# Mutating a minibinder against an HD domain-containing protein

The target, an HD domain-containing protein from Bacillota: MERIDAIVRDPLFQECLAKTAEIEKEREFCKHDLQHFVDVARITYILILESGALWSFIKDNDLKGTREAKEVVYAAGILHDIGRWRQYETGEDHSAVGARYAGEIMERAGFTPNEIRIVTRAILEHREHGDQMTLLGELLHRADNLSRACHECSAQKKCYKFPTMETGNLVLIY

The starting binder, 81 residues long: SRRIRRAIREVIKILEASEEARRTGSYNRQQLEALQASDASIEDVIDVIEEAMDFLEYPIRKGKLSPEIRDRLQRILDALR

Predicted starting complex, target first:
């Protein structure tokens, strides 16, 4: 996936990773690093395939085919939390910041305006609470939680999220 | 419900109690205000409180915010669950 490689190598993407890593260097659990973003991208794609929604996703979003759909899904997963460092520092909505940065990065990586709109909307939605979420936004939110191995986390007793995490009781889901 | 609305009000009060909490928690306070105006589910309220705690850990570790705020928020989460 050449356009995904371009995202990962983008100077703004690398800057966001580095800033989050510095802020989170003493974080005991659930770091927001490249491996996490890759895991979220993979799980989101697995969920689309498992639900049998790939062709309806292509059609409903006017995508050219399966290759473009996969790259859009992976872009959403890889880019979804790049805005976190801004919320740590300023209290800004990390989903809104992330969507703006994702638009810039994806344009440089050769994504079309339509593909960018699909991804940036999903990033905005992954932390929203409401009735009208796109499939990609909904699955991105769920995949974010599913990517965490809470059952093996050494910080379980200190973790305020552990009681609500699906992966707290299930050994392997994806 | 009244229990959910009370929890929202208490969290908003905590996030407004100091300049650092107001700044770092500003988006999460906005989310809670929106949930207060709707028929919010308990799961949505818990999710926002968890997110606020997540972002507040950074100023707590830097000594910019009292660790007591973590304990207060944790008690609210425990009461909702």
């Amino acid at each position: 996936m050449e356009r995904i490689d371009a995202i990962v190598r983008d100077p703004l993407f690398q800057e966001c990773l580095a800033k989050t890593a510095e802020i989170e260097k003493e974080r005991e659990f659930c770091k927001h690093d490249l491996q996490h973003f890759v895991d979220v991208a993979r799980i989101t794609y697995i969920l689309i395939l498992e639900s049998g929604a790939l062709w309806s996703f292509i059609k409903d979003n006017d995508l050219k085919g399966t290759r473009e759909a996969k790259e859009v899904v992976y872009a959403a997963g890889i880019l979804h939390d790049i805005g976190r460092w801004r919320q740590y520092e300023t209290g800004e909505d990390h989903s809104a910041v992330g969507a703006r940065y994702a638009g810039e990065i994806m344009e440089r990586a050769g994504f079309t305006p339509n593909e960018i709109r699909i991804v940036t909307r999903a990033i905005l939605e992954h932390r929203e609470h409401g009735d009208q979420m796109t499939l990609l936004g909904e699955l991105l939110h769920r995949a974010d939680n599913l990517s965490r191995a809470c059952h093996e986390c050494s910080a379980q007793k200190k973790c305020y999220k552990f009681p609500t995490m699906e992966t707290g009781n299930l050994v392997l889901i994806y | 419900s009244r229990r959910i609305r009370r929890a929202i009000r208490e969290v908003i009060k905590i996030l407004e109690a100091s300049e650092e909490a107001r700044r770092t928690g500003s988006y999460n306070r906005q989310q809670l205000e929106a949930l207060q105006a709707s028929d919010a589910s308990i799961e949505d309220v818990i999710d926002v409180i968890e997110e606020a705690m997540d972002f507040l850990e950074y100023p707590i570790r830097k000594g910019k915010l009292s660790p007591e705020i973590r304990d207060r928020l944790q008690r609210i989460l425990d009461a909702l669950r």

The site combined helical target residues, including Arg84, Gln87, Tyr88 and His94, with loops bearing Arg27, Phe29, Asp93, Arg127 and Tyr160. The binder approached it mainly through helices 2 and 3. All structures and effects were computed rather than measured, with each variant compared against the current lead, initially the starting binder.

## Trial 1

Ser26Asn in helix 2 and Phe55Gly in helix 3 together ranked far lower. No reliable binding arrangement emerged. Ser26 had only grazed target Gly91, whereas Phe55 had nestled against target Arg84, Gln87, Tyr88 and His94. Removing that ring was the likelier cause, although the mutations were not separated.

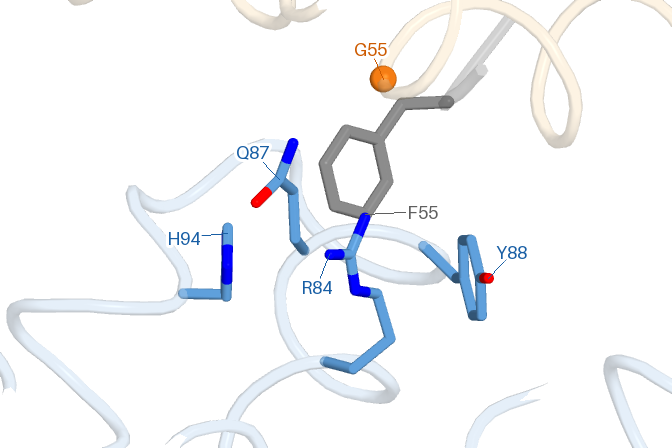
Phe55Gly beside target Arg84, Gln87, Tyr88 and His94, with the old side chain gray, the new residue orange and the target's residues blue. The close-ups each come from a single predicted structure, whose polar contacts are dashed; the description keeps to bonds found in a majority of the models.

## Trial 2

Asp47Glu, in helix 3, left the ranking about the same and was not kept. The longer acid traded a salt bridge to target Arg127 and a hydrogen bond to His129 for packing against His129 and a hydrogen bond to His141. Binder Asp44 took up hydrogen bonding to His129, perhaps compensating.

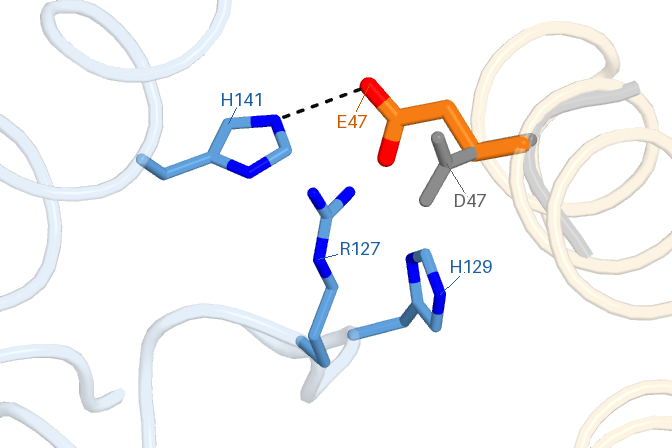
Asp47Glu with target Arg127, His129 and His141.

## Trial 3

Phe55Leu alone was predicted to destabilize the complex severely. The model could no longer place the binder with confidence. Leucine is hydrophobic but lacks a broad, flat face, which the target surface around Tyr88 and His94 apparently favored.

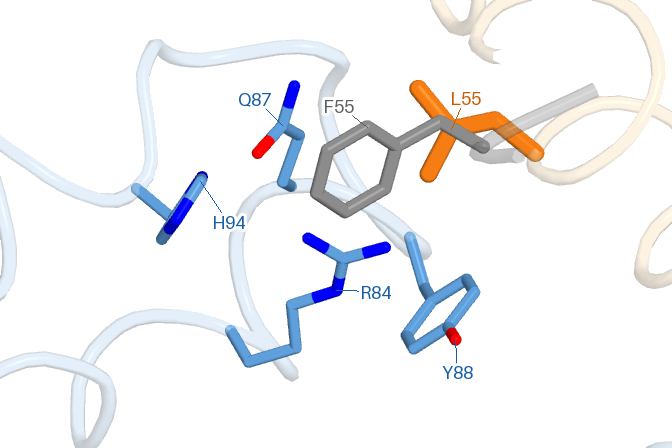
Phe55Leu with target Arg84, Gln87, Tyr88 and His94.

## Trial 4

For Ser26Arg with Glu51Gly, the predicted effect was strongly negative. Again, no dependable arrangement was found. Arginine added bulk near target Gly91, while glycine removed the salt bridge to target Arg127 and may have loosened helix 3. Either could have been responsible.

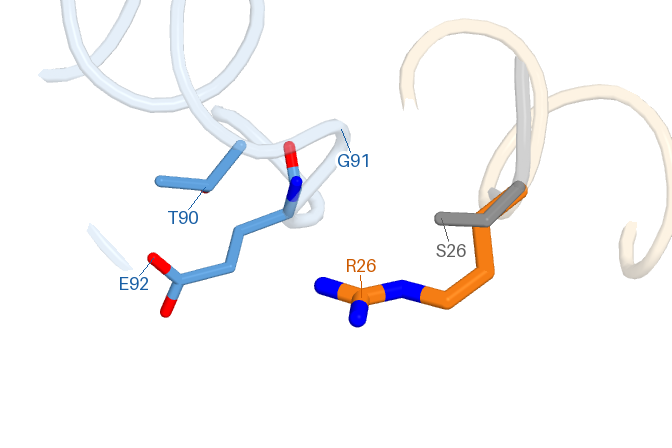
Ser26Arg, overlaid on the earlier design's pose, with target Thr90, Gly91 and Glu92.

## Trial 5

With Arg70Tyr, in helix 4, the modelled interface improved, and the variant became the current lead. Arginine had made no lasting contact, but tyrosine packed against target Tyr160, plausibly burying more aromatic surface. Binder Asp54 and Glu57 also gained polar contacts with target Arg27, as did binder Arg81 with target Thr164.

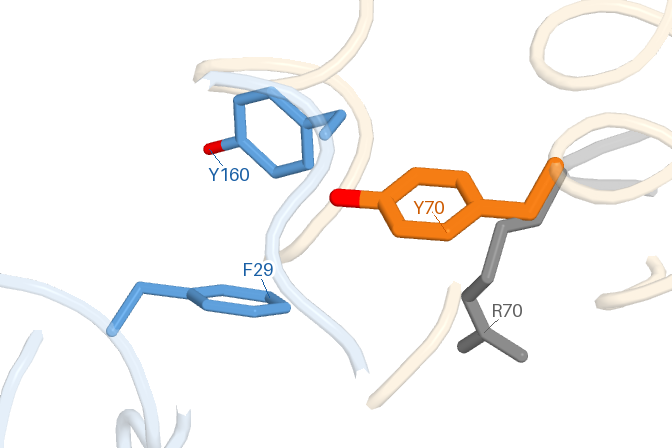
Arg70Tyr with target Phe29 and Tyr160.

## Trial 6

Arg23Lys in helix 2 and Gln74Met in helix 4 ranked higher, and both were carried forward. Lysine rested against target Thr90, giving up arginine's hydrogen bond to the Glu89 backbone. Methionine packed against target Tyr160, which glutamine had merely brushed, and binder Tyr70 gained hydrogen bonds to the target backbone at Lys158 and Tyr160. Better nonpolar cover of Tyr160 may explain the pair's advantage.

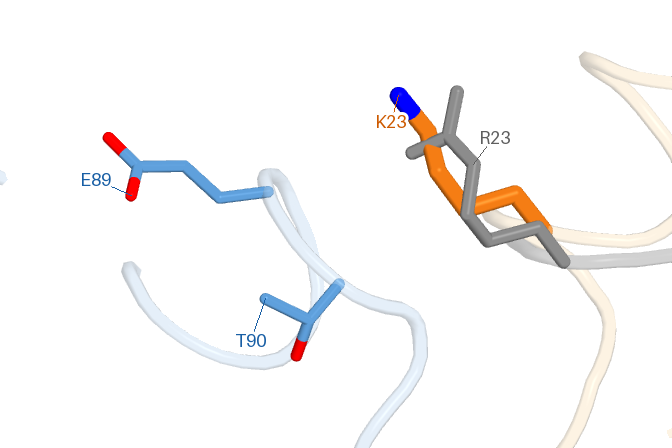
Arg23Lys with target Glu89 and Thr90.

## Trial 7

Ala17Gly with Asp44Ala had an essentially neutral predicted effect, so the current lead stayed. Position 17, in helix 1, made no persistent target contact in either form. In helix 3, Ala44 leaned on target His129 as aspartate had, suggesting that this contact needed no charge.

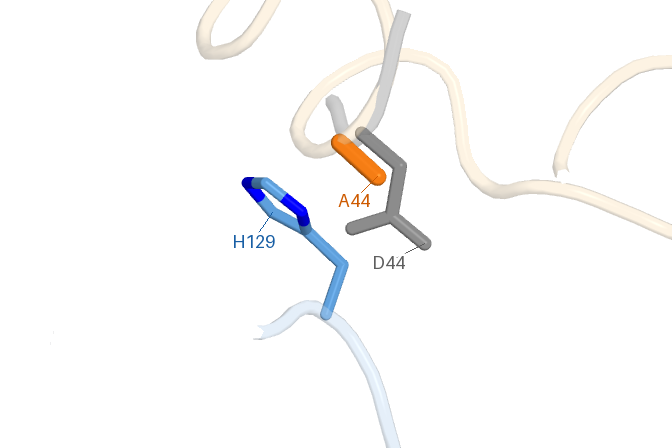
Asp44Ala with target His129.

## Trial 8

Lys23Arg and Tyr27Phe, both in helix 2, ranked level with the current lead and were set aside. Arginine regained its hydrogen bond to the target's Glu89 backbone. Phenylalanine still packed against target Asp93 but lost tyrosine's hydrogen bonds to Asp93 and the Gly91 backbone. These changes were either minor or offset each other.

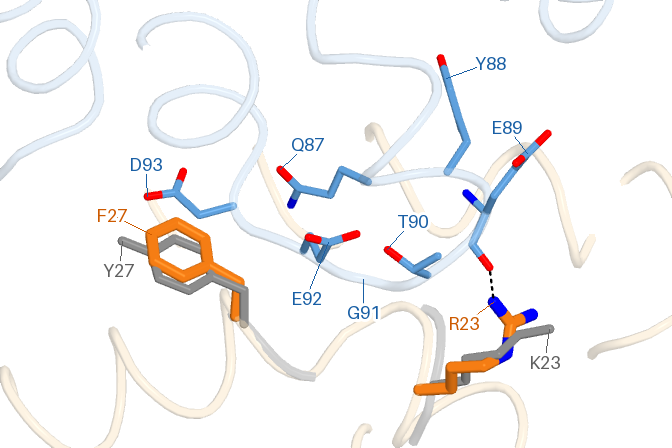
Tyr27Phe and Lys23Arg with target residues Gln87 through Asp93.

## Trial 9

Tyr27His with Glu57Asp raised the predicted affinity, giving a new current lead. Histidine preserved tyrosine's contacts with target Gly91 and Asp93. In helix 3, the shorter Asp57 stayed against target Phe29 but lost the salt bridge to target Arg27. The contacts did not explain the gain.

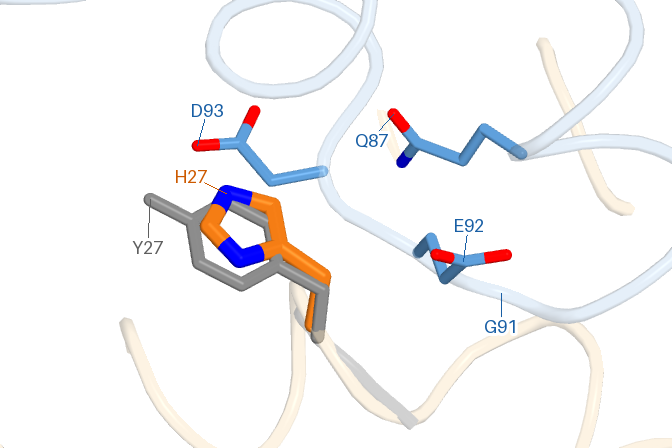
Tyr27His with target Gln87, Gly91, Glu92 and Asp93.

## Trial 10

Asp44Leu and Leu77Asp were predicted to destabilize the complex. Leu44 scarcely reached target His129, and binder Asp47 lost its salt bridge to target Arg127. Position 77 only skimmed target Tyr160 before and after, so any cost of aspartate there may have lain in the stability of helix 4.

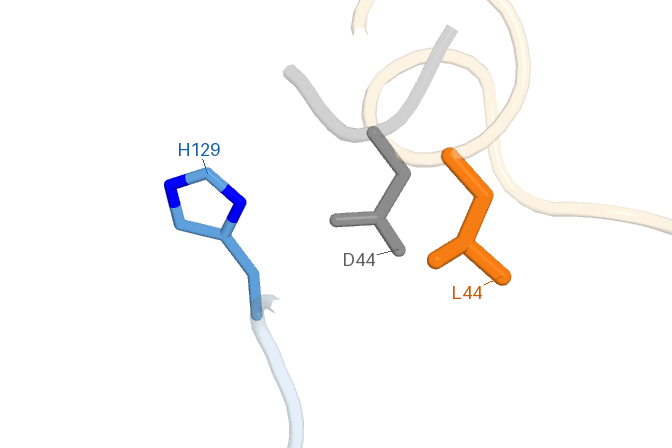
Asp44Leu with target His129.

## Trial 11

Under Lys23His and His27Arg, the modelled interface deteriorated. His23 added hydrogen bonds to the target backbone at Glu89 and Thr90, and binder Arg27 formed a salt bridge with target Asp93. However, binder positions 26 and 27 both lost their hydrogen bonds to the target's Gly91 backbone. The new polar contacts may have come at the expense of helix 2's fit.

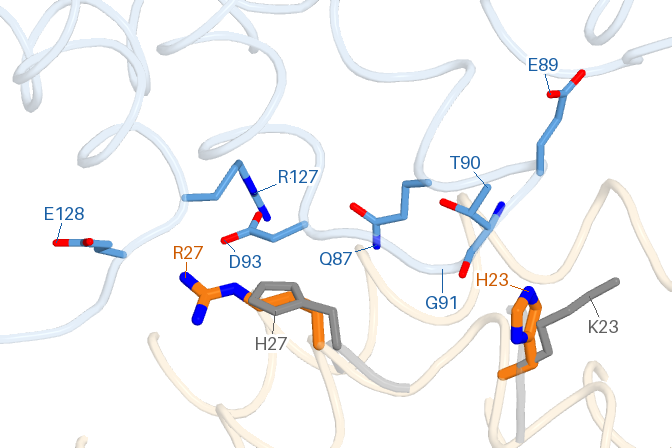
His27Arg and Lys23His with target Gln87, Glu89, Thr90, Gly91, Asp93, Arg127 and Glu128.

## Trial 12

Asp54Glu in helix 3 and Tyr70Ile lowered the predicted affinity sharply. Glutamate kept the salt bridges to target Arg27 and Arg84 but lost aspartate's packing and hydrogen bond with target Tyr160. Isoleucine held none of tyrosine's contacts with target Phe29, Lys158 and Tyr160. Both mutations thus withdrew from Tyr160, a likely source of the decline.

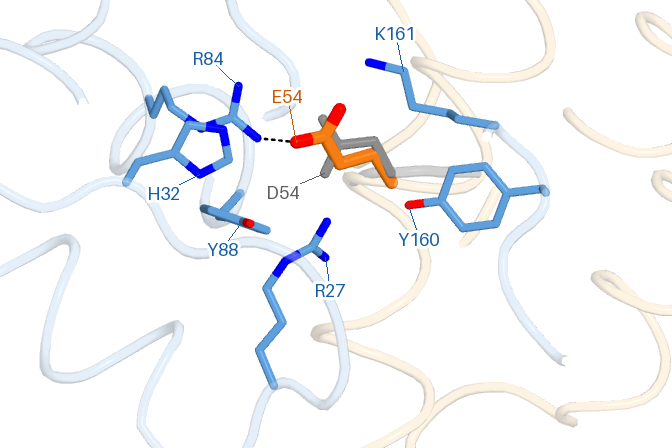
Asp54Glu with target Arg27, His32, Arg84, Tyr88, Tyr160 and Lys161.

## Trial 13

The combination of Phe55Lys and Asp57Glu ranked much lower. Lysine formed a salt bridge with target Asp93 but, of the ring's partners, retained only Gln87. Glu57 restored the salt bridge to target Arg27. The added charge pairs apparently could not replace aromatic packing.

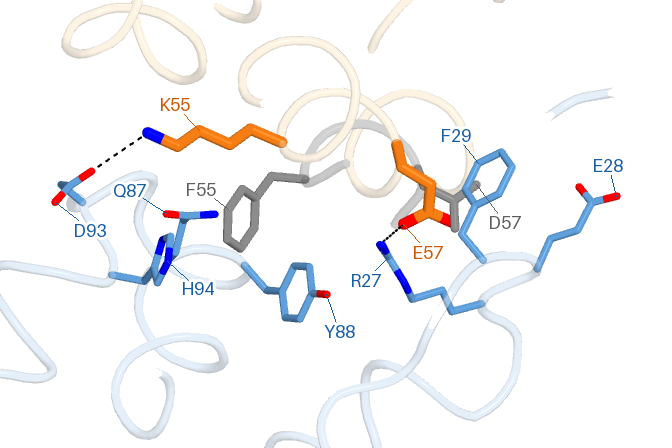
Phe55Lys and Asp57Glu with target Arg27, Glu28, Phe29, Gln87, Tyr88, Asp93 and His94.

## Trial 14

Met53Leu with Tyr70Phe left the predicted affinity about unchanged, and neither was adopted. In helix 3, leucine packed against target Tyr160 as methionine had. Phe70 still met target Phe29 and Tyr160 without tyrosine's hydrogen bonds to their neighbouring backbone, implying that the ring mattered more than the hydroxyl.

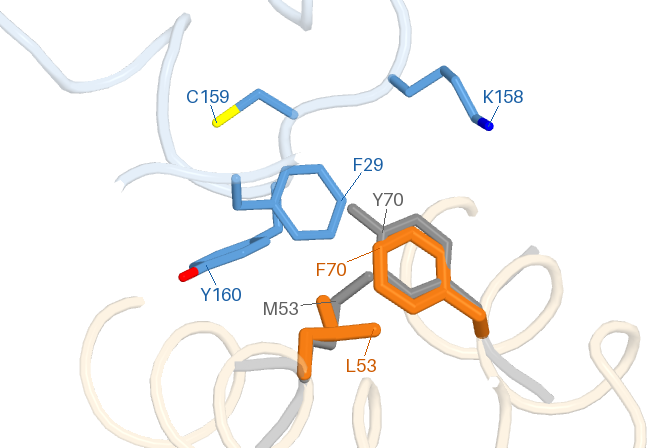
Tyr70Phe and Met53Leu with target Phe29, Lys158, Cys159 and Tyr160.

## Trial 15

The predicted effect of Tyr70Met with Arg81Gln was negative. Methionine reached target Tyr160 but lost Phe29 and the hydrogen bonds to the target backbone. At the binder's C-terminus, glutamine gave up arginine's hydrogen bond to the Tyr160 backbone and most of its packing against target Pro163. Both losses plausibly loosened the hold on this loop.

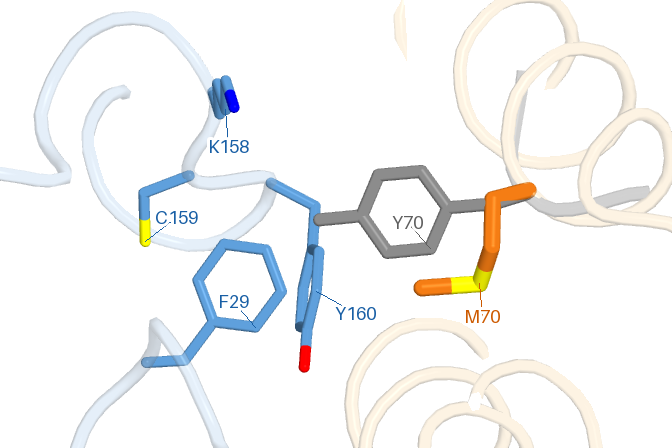
Tyr70Met with target Phe29, Lys158, Cys159 and Tyr160.

## Trial 16

Phe55Leu, now made in the current lead, ranked far lower. Leucine touched target Gln87 but no longer Arg84, Tyr88 or His94. Binder His27 also exchanged its hydrogen bonds to target Gly91 and Asp93 for one to Glu128, suggesting that the ring had helped position helix 2.

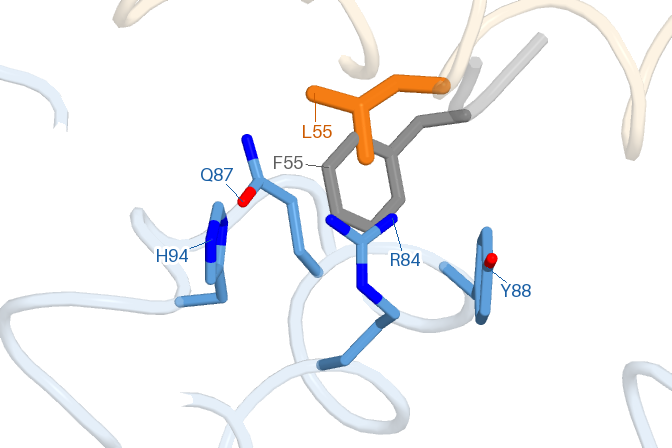
Phe55Leu with target Arg84, Gln87, Tyr88 and His94.

## Trial 17

Glu51Asp and Phe55Pro together gave a lower predicted affinity. The shorter acid kept the salt bridge to target Arg127 but lost a hydrogen bond to Gln87. Proline, which tends to distort helices, met target Gln87 and Tyr88 but not Arg84 or His94. Retaining Tyr88 may explain why the decline was milder than with other replacements of Phe55.

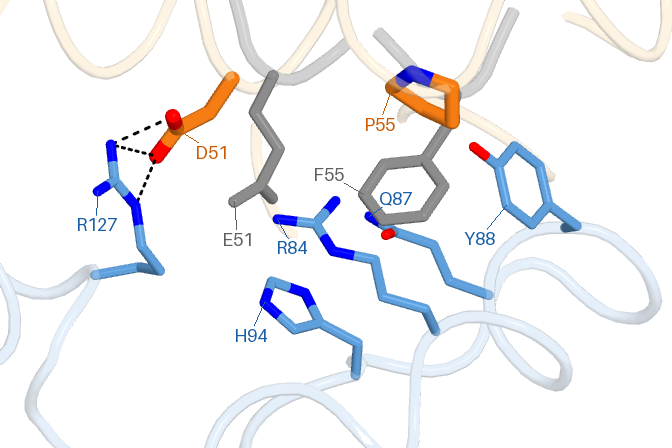
Phe55Pro and Glu51Asp with target Arg84, Gln87, Tyr88, His94 and Arg127.

## Trial 18

With Lys23Tyr and Arg61Lys, the modelled interface deteriorated. Tyr23 packed against target Thr90 as lysine had. In helix 3, Lys61 kept the salt bridge to target Glu28 but lost arginine's packing against Glu26 and Arg27 and its hydrogen bond to the Glu26 backbone. Binder Asp57 also came close to target Glu28, possibly adding repulsion.

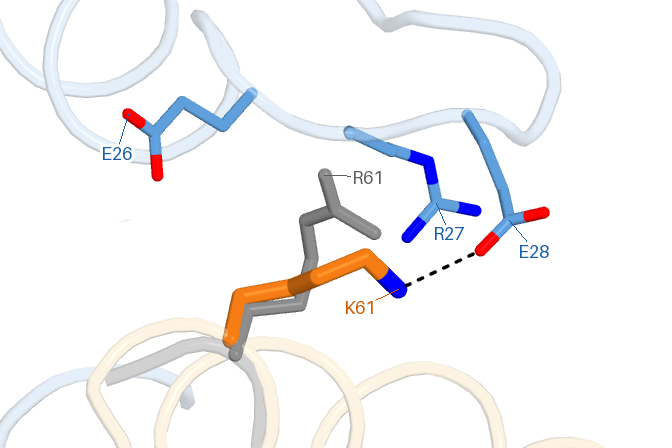
Arg61Lys with target Glu26, Arg27 and Glu28.

## The final design

The best design, from trial 9, carried Arg23Lys, Tyr27His, Glu57Asp, Arg70Tyr and Gln74Met. It ranked far higher than the start, with a confidently modelled interface.

Its sequence: SRRIRRAIREVIKILEASEEARKTGSHNRQQLEALQASDASIEDVIDVIEEAMDFLDYPIRKGKLSPEIYDRLMRILDALR

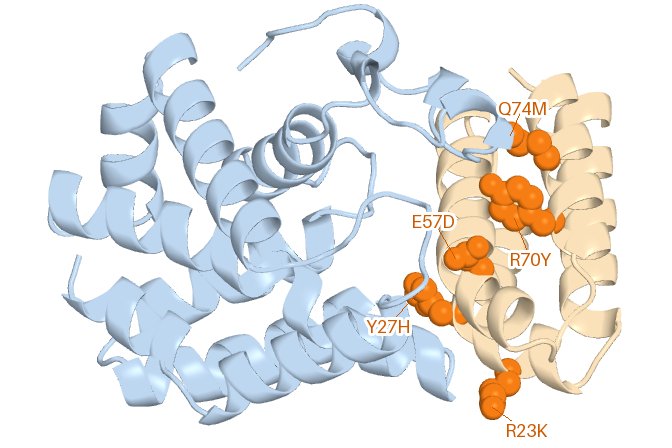
The final complex, with the target pale blue, the binder pale orange and side chains differing from the start as orange spheres.

## What this target wants from a binder

The predictions favored aromatic side chains at two binder positions: phenylalanine at 55, against target Arg84, Gln87, Tyr88 and His94, and tyrosine or phenylalanine at 70, against target Phe29 and Tyr160. Methionine at 74 and methionine or leucine at 53 supplied further nonpolar cover for Tyr160.

Polar support came from binder Asp54, facing target Arg27 and Arg84, Glu51 facing Arg127, Arg61 at the Glu26–Glu28 loop, and Arg81 at the Tyr160 backbone. Binder Ser26 and His27 fitted against target Gly91. These preferences were less certain, because those positions were changed only alongside others. Alanine at 44 and glutamate at 47 were tolerated.

The predictions argued against giving up either aromatic ring, even for another hydrophobic side chain, and against trading close packing for extra salt bridges.